User: The target is a response regulatory domain-containing protein from Spirosoma.

Target sequence: MKSDNKWVALLDEDQDDFMILQQGINTWAPNLELHWFKSFTQFEQLLQTDMNLPSSIVLNGISPTGSEIDWIKRFKLDSRLAKIPIIILTEEYWEAQNQLYRAAGVFDYQPKPVSQSDLKHFIGRISDSITI

Starting minibinder: MLTEEERERARRRRIRNILREMEESGPLSPASFRGPNGDYFMNEEQYSRLFERLLELLRELEEEEEEER

Backbone model:
């Protein structure tokens, strides 16, 4: 049975990132479901089922060489998936990386939250991505 | 570009700041993802283990902070 609630995919190996984001969603966006995937492969396997697509995707920026960019480009070639907004969180912000993600069609690229205020703001960015 | 040690220190600082501030605002929530999709991703037992690990992490970080004073 598909949910009426919108849901957000988190693609990130770090279980602490998941639990922190879940705490933020519980607090400031409790109407959103958060589902955690440790790898692109795990997420792609779900996309081959009859499940509802996520309303937004949050990626850990896990490669300084931009391997996420190749995945994002392939992802956006599928017309079914291309409209799903993608947000990149990174440990280290680089403007050159921002340019590459934006050119690939990413909705937002920002540093990982470092405070409760940052986390609240980021939850708002997720909500913004969904309403556009 | 950050070294691995700098990234780990930044990660720990980030986690500590967020968890401390959220706990000051009220108890951390064990709320689960209960939508119909939950059966496909993670069952309640798996989630509960992660939440308990989060609480354990918070305790560890608080102890480290006490020792640094």
């Amino acid at each position: 049975m598909k949910s009426d609630n919108k849901w957000v995919a988190l693609l990130d190996e770090d279980q602490d990132d998941f639990m922190i984001l879940q705490q933020g969603i519980n607090t400031w966006a409790p109407n959103l479901e958060l589902h955690w995937f440790k790898s692109f492969t795990q997420f792609e396997q779900l996309l081959q089922t009859d499940m509802n697509l996520p309303s937004s995707i949050v990626l850990n920026g896990i490669s300084p060489t931009g391997s996420e960019i190749d995945w994002i480009k392939r992802f956006k070639l599928d017309s079914r998936l291309a409209k799903i907004p993608i947000i990149i969180l990174t440990e280290e912000y680089w403007e050159a990386q921002n340019q590459l993600y934006r050119a690939a069609g990413v909705f937002d690229y920002q540093p990982k939250p470092v405070s409760q205020s940052d986390l609240k703001h980021f939850i708002g960015r997720i909500s913004d991505s969904i309403t556009i | 570009m950050l070294t691995e040690e700098e990234r780990e220190r930044a990660r720990r600082r980030r986690i500590r700041n967020i968890l401390r501030e959220m706990e000051e605002s009220g108890p951390l929530s064990p709320a689960s993802f209960r939508g119909p999709n939950g059966d496909y991703f993670m069952n309640e037992e798996q989630y509960s283990r992660l939440f308990e690990r989060l609480l354990e992490l918070l305790r560890e970080l608080e102890e480290e902070e006490e020792e640094e004073r």

All structures and binding outcomes here are computed, with no measured affinities behind them. In the first trial, what does E21→R do in the binder's first helix?

Advisor: It is predicted to weaken binding greatly, so the starting design remains the baseline. E21 rests against the target's S115 and hydrogen-bonds to the backbone of Q116, whereas the variant cannot be placed reliably at all. Arginine probably cannot replace glutamate as a hydrogen-bond acceptor there.

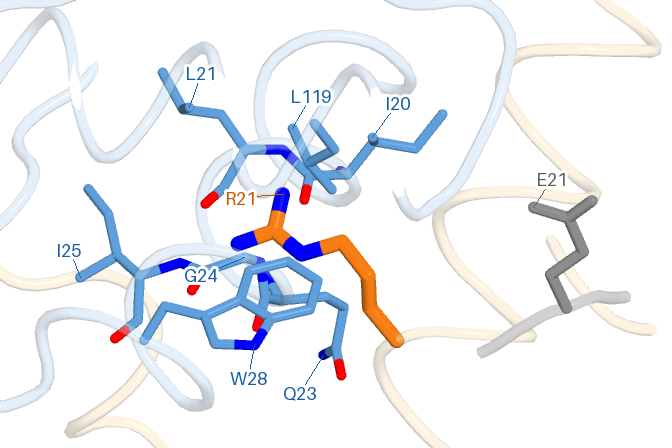
E21→R overlaid on the baseline pose near the target's I20, Q23, W28 and L119, with the old side chain gray, the new one orange and target residues blue. Throughout, dashed lines are the polar contacts of just the one model drawn; a bond that most other predictions lack is treated as absent in the text.

User: What about L54→E, in the second helix?

Advisor: This variant is far less likely to bind, by the model, and is dropped. L54 lies against the target's M19, and with glutamate no dependable pose emerges. Putting a charge against that nonpolar side chain is plausibly costly.

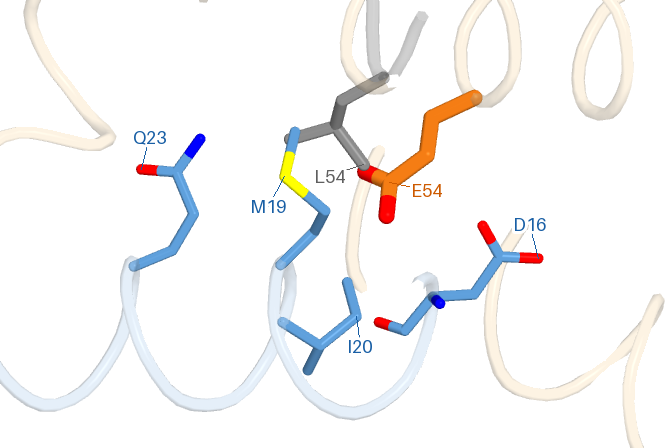
L54→E beside the target's D16, M19, I20 and Q23.

User: And L50→F, one turn earlier?

Advisor: Predicted binding is about the same, so the baseline stands. Leucine touches the target's Q15, F18, M19 and W36, while phenylalanine keeps only M19. The binder shifts, and its S29 loses a backbone hydrogen bond to the target's Q23. These losses carry no evident cost, which suggests some freedom in how this helix sits.

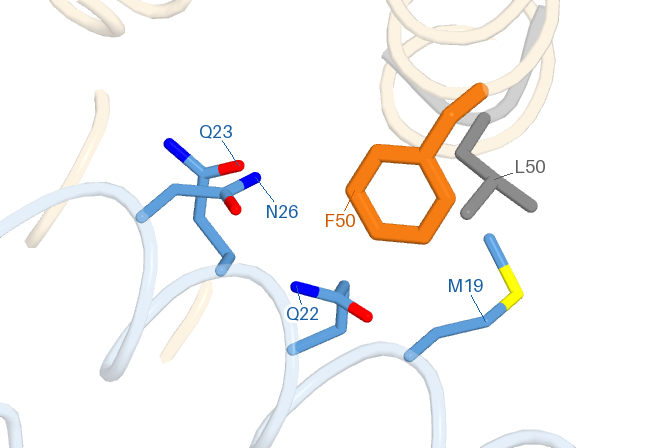
L50→F near the target's M19, Q22, Q23 and N26, with the old binder overlaid on the new pose.

User: What does P36→K do in the loop between the helices?

Advisor: It is predicted to improve binding and becomes the baseline. Proline contacts the target's S3, whereas lysine only grazes the target's M1. Elsewhere, the backbone of the binder's M22 gains a hydrogen bond to the target's Q116. Removing proline may relax the loop, since lysine's own contact explains little.

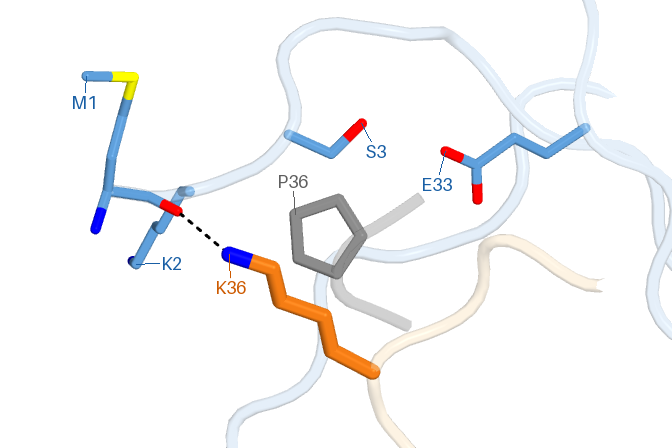
P36→K beside the target's M1, K2, S3 and E33.

User: How does Y40→Q fare in the same loop?

Advisor: It is predicted to bind about equally well and is not kept. Tyrosine lies against the target's Q45, L46 and T49, while glutamine just brushes the target's M51. The ring's contacts appear dispensable.

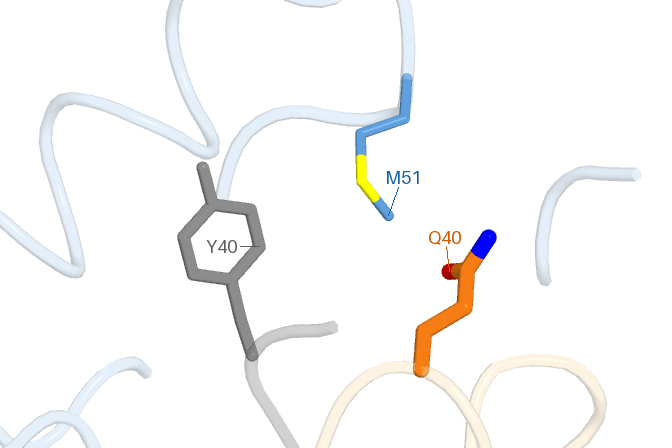
Y40→Q near the target's M51, with the old binder overlaid on the new pose.

User: And P27→M, just past the first helix?

Advisor: The variant is expected to be a stronger binder, so the baseline now carries K36 and M27. Proline has no lasting contact, but methionine reaches the target's T27, W28 and Q116. The binder's M22 meanwhile gives up Q116 and picks up the target's I20. A long, flexible, nonpolar side chain probably helps by covering the surface around the tryptophan.

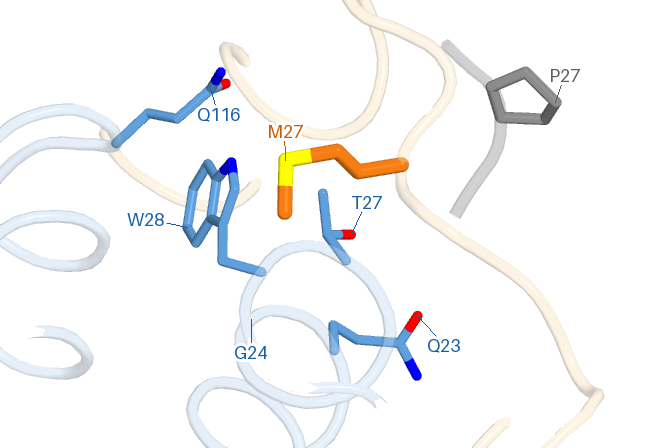
P27→M near the target's Q23, T27, W28 and Q116, with the old binder overlaid on the new pose.

User: What happens with L19→F in the first helix?

Advisor: It is predicted to impair binding severely and is discarded. Leucine touches the target's I20, and phenylalanine adds M19. The binder's S32 gains a hydrogen bond to the target's Q23, while its L57 leaves the target's D16. The contacts hardly explain so large a drop, though the ring may crowd the space between the binder's helices.

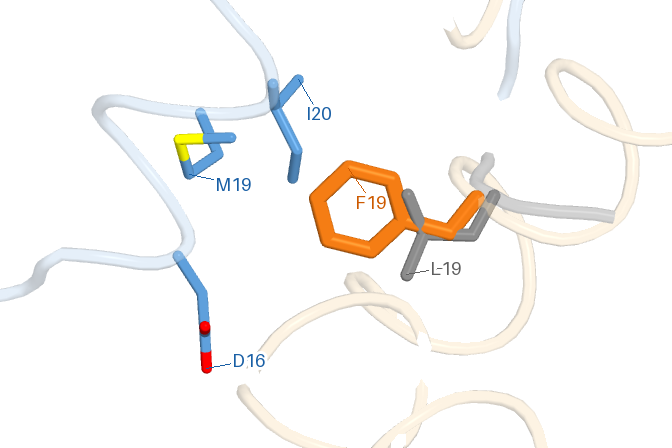
L19→F beside the target's D16, M19 and I20.

User: What about R14→M, earlier in that helix?

Advisor: It is predicted to bind much worse, so R14 stays. Arginine forms salt bridges with the target's D17 and E91 and lies along K112, P113 and V114. Methionine retains only V114, and the binder's I18 also loses P113. The acidic pair seems to reward a positive charge despite the target's nearby K112.

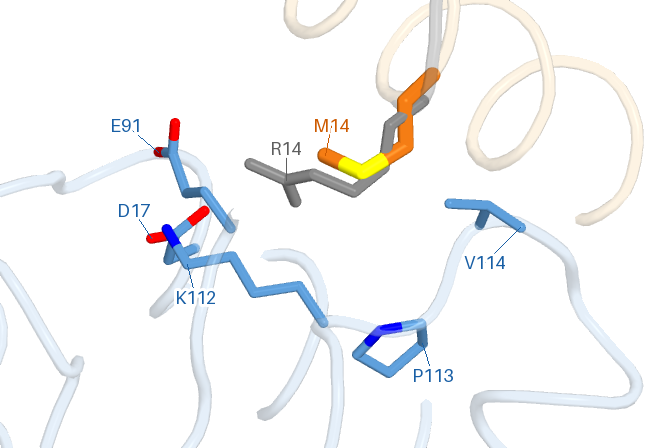
R14→M among the target's D17, E91, K112, P113 and V114.

User: And M22→F, toward that helix's end?

Advisor: The model expects little difference in binding, and the baseline holds. Methionine contacts the target's I20 and Q23, while phenylalanine contacts Q23, W28, Q116 and L119. The binder's M27 loses W28 and Q116, however, so the ring may mostly take over surface that was already covered.

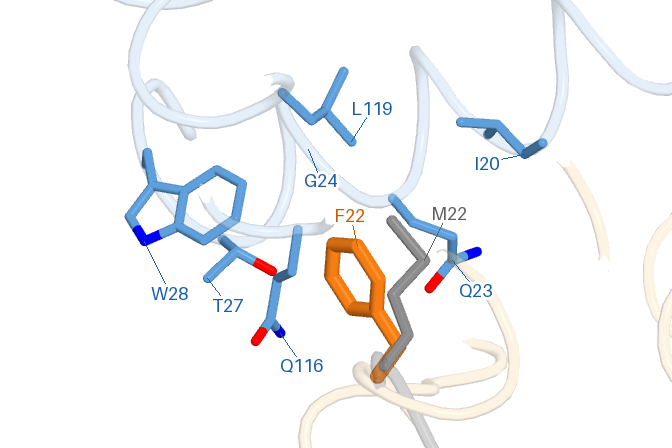
M22→F among the target's I20, Q23, W28, Q116 and L119.

User: What does L28→F + L50→P do, in the loop and second helix?

Advisor: The pair is predicted to weaken binding sharply and is dropped. L28 touches the target's Q23, and L50 its Q15, F18 and M19, but neither replacement holds a contact and the pose moves. Proline may disrupt the helix because it lacks a backbone NH, though this trial cannot separate the two changes.

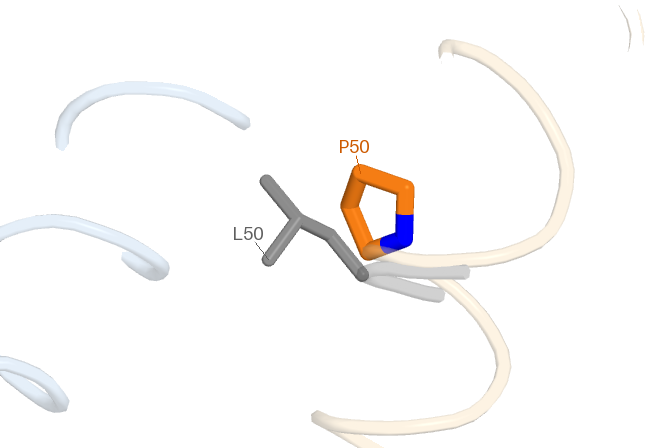
The L50→P change, with the old binder overlaid on the new pose and no target residue near enough to draw.

User: How about I15→K in the first helix?

Advisor: Predicted binding is essentially unchanged, so it is not adopted here. Isoleucine lies against the target's D16 and I20, whereas lysine forms salt bridges with D14 and D16. The binder's R11 gives up its own bridges to those aspartates and contacts the target's E91 instead. One positive residue apparently just replaces another.

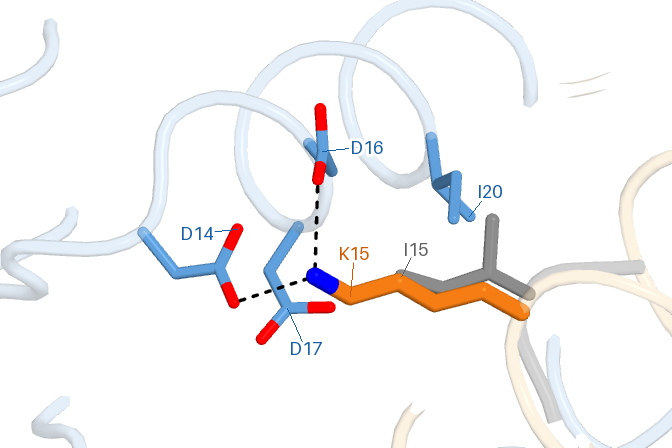
I15→K beside the target's D14, D16, D17 and I20.

User: What does M22→R do?

Advisor: It is expected to make a far weaker binder and is set aside. Arginine keeps the target's Q23 and hydrogen-bonds to T27, but loses I20. The binder's S25 also loses its hydrogen bond to the target's Q116, and M27 comes off the target's T27 and W28. Since phenylalanine is tolerated, this largely nonpolar patch probably accepts bulk more readily than charge.

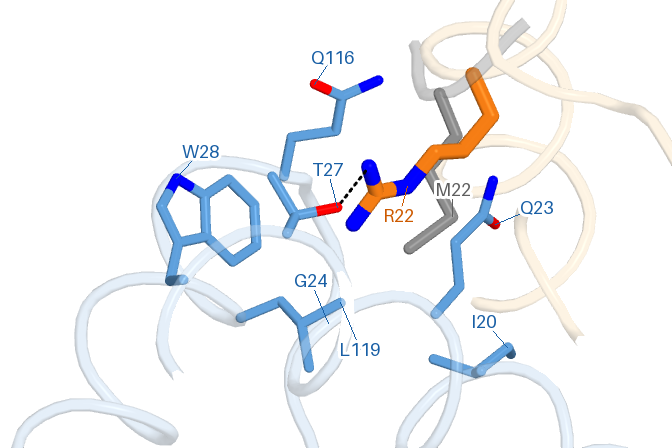
M22→R among the target's I20, Q23, T27, W28 and Q116.

User: And M1→G, at the binder's N-terminus?

Advisor: It leaves predicted binding about where it was, and M1 stays. Neither residue holds a stable contact with the target in this comparison, so removing the side chain probably costs little.

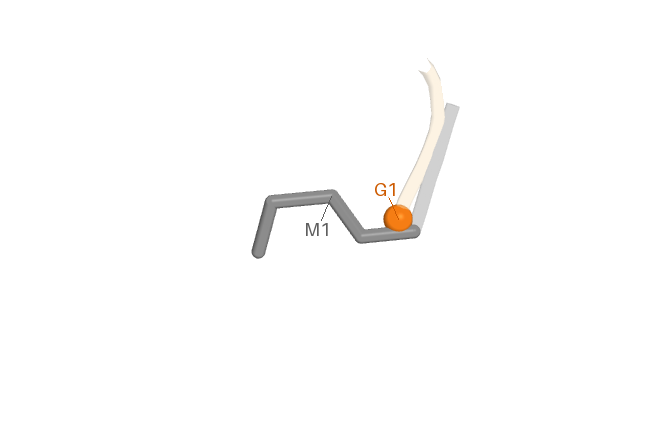
M1→G, with no target residue near enough to draw.

User: What about R14→K + E21→L, both in the first helix?

Advisor: Together they make the design much less likely to bind, by the model, and are not kept. The baseline's R14 bridges the target's D17 and E91, and its E21 hydrogen-bonds to the Q116 backbone, but the variant has no reliable placement. Lysine keeps the charge with less reach, and leucine's side chain cannot hydrogen-bond. Either could be responsible, so whether lysine alone would serve remains open.

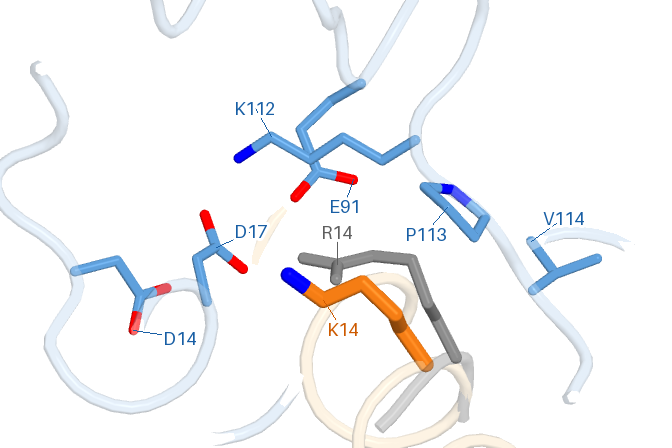
The R14→K change overlaid on the baseline pose, near the target's D14, D17, E91 and K112.

User: How does R34→M fare in the connecting loop?

Advisor: It is predicted to bind much as before, leaving the baseline in place. Arginine hydrogen-bonds to the target's Q22, while methionine only skims the target's Q22, E33, L34 and H35. That bond seems to contribute little, or is offset as the binder's F33 and N37 gain contacts.

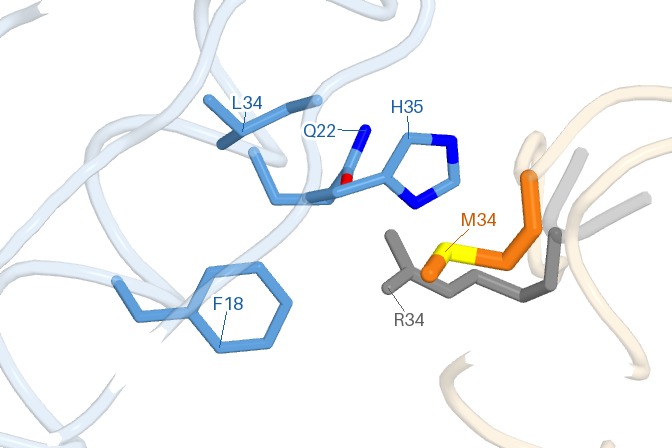
R34→M beside the target's F18, Q22, L34 and H35.

User: And R11→L, early in the first helix?

Advisor: This change is predicted to impair binding greatly and is discarded. Arginine's salt bridges to the target's D14 and D16 disappear, and leucine merely grazes E91. The binder's L2 also leaves the target's E92. Unlike with I15→K, nothing takes over the bridges, which suggests that these aspartates need a positive partner.

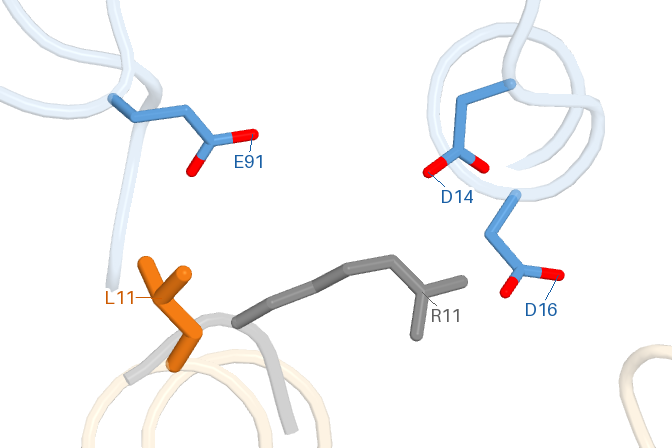
R11→L near the target's D14, D16 and E91.

User: What happens with I18→P + L50→Y, one in each helix?

Advisor: The variant is predicted to bind far worse and is dropped. In the baseline, I18 sits against the target's I20, P113, V114 and S115, and L50 against Q15, F18 and M19. With both changed, no trustworthy pose is found. Proline in mid-helix is the likelier cause, given that position 50 tolerates phenylalanine, but neither change is tested alone.

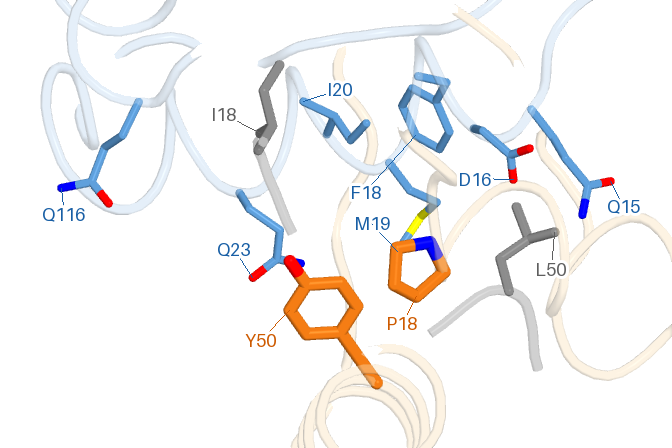
I18→P + L50→Y overlaid on the baseline pose, near the target's Q15, F18, M19, I20 and Q116.

User: And I15→K + F51→L, also one in each helix?

Advisor: This pair is predicted to strengthen binding and becomes the baseline. K15 again takes over the target's D14 and D16 from R11, this time keeping isoleucine's contact with I20. F51 lies against the target's M19 and Q23, whereas leucine only brushes Q23. The pose shifts, and the backbones of the binder's M22 and M27 gain hydrogen bonds to the target's Q116 and Q23, respectively.

Because I15→K alone makes little difference, the gain seems to need F51→L, by itself or together with the lysine. The smaller side chain may let the binder settle differently.

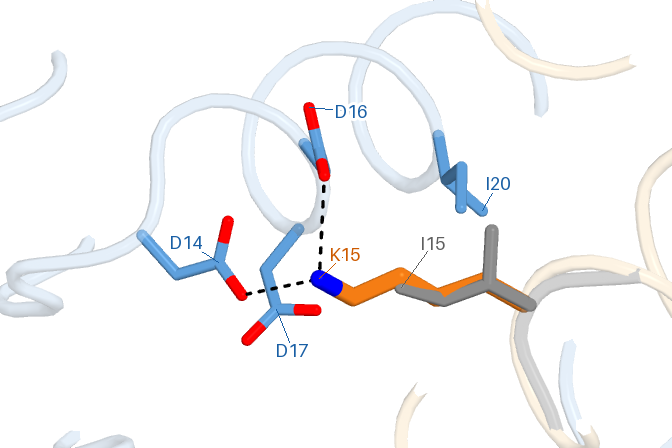
The I15→K change beside the target's D14, D16, D17 and I20.

User: Which design is best overall?

Advisor: The one carrying I15→K + P27→M + P36→K + F51→L, which is predicted to bind far better than the starting design and has a confidently modelled interface.

Final sequence: MLTEEERERARRRRKRNILREMEESGMLSPASFRGKNGDYFMNEEQYSRLLERLLELLRELEEEEEEER

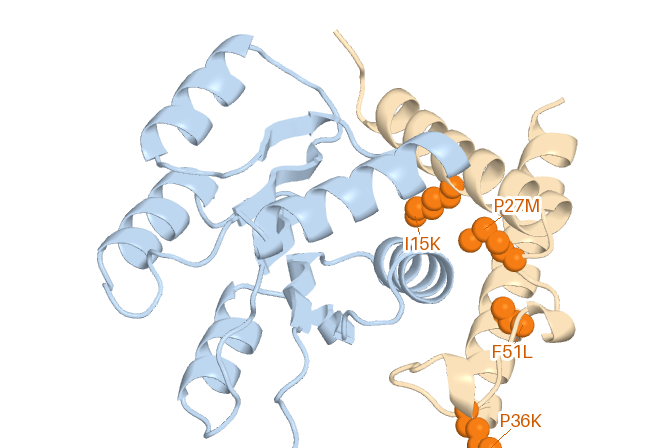
The whole final complex, with the target pale blue, the binder pale orange and the side chains that differ from the start as orange spheres.

User: What does this target want from a binder?

Advisor: The predictions favor a first helix that presents positive charges to the target's acidic patch. That means R14 facing D17 and E91, and R11 or K15 facing D14 and D16. Further along, the binder's I18 covers the target's P113 through S115, while N17, E21 and S25 hydrogen-bond to V114 or Q116. Of those polar residues only E21 is varied, and the results favor keeping it.

Around the target's I20, Q23 and W28, the model prefers nonpolar side chains: leucine at binder position 19, methionine or phenylalanine at 22, and methionine at 27. The second helix covers the target's M19 with L54 and with leucine or phenylalanine at 50, and leucine at 51 is favored alongside K15. Lysine fares better than proline at 36, while positions 1, 34 and 40 tolerate the changes tried.

The predictions argue against leaving the target's acidic residues without positive partners, and against arginine at binder positions 21 or 22, glutamate at 54 and phenylalanine at 19. Proline within either helix also looks unfavorable, although that evidence comes only from paired changes.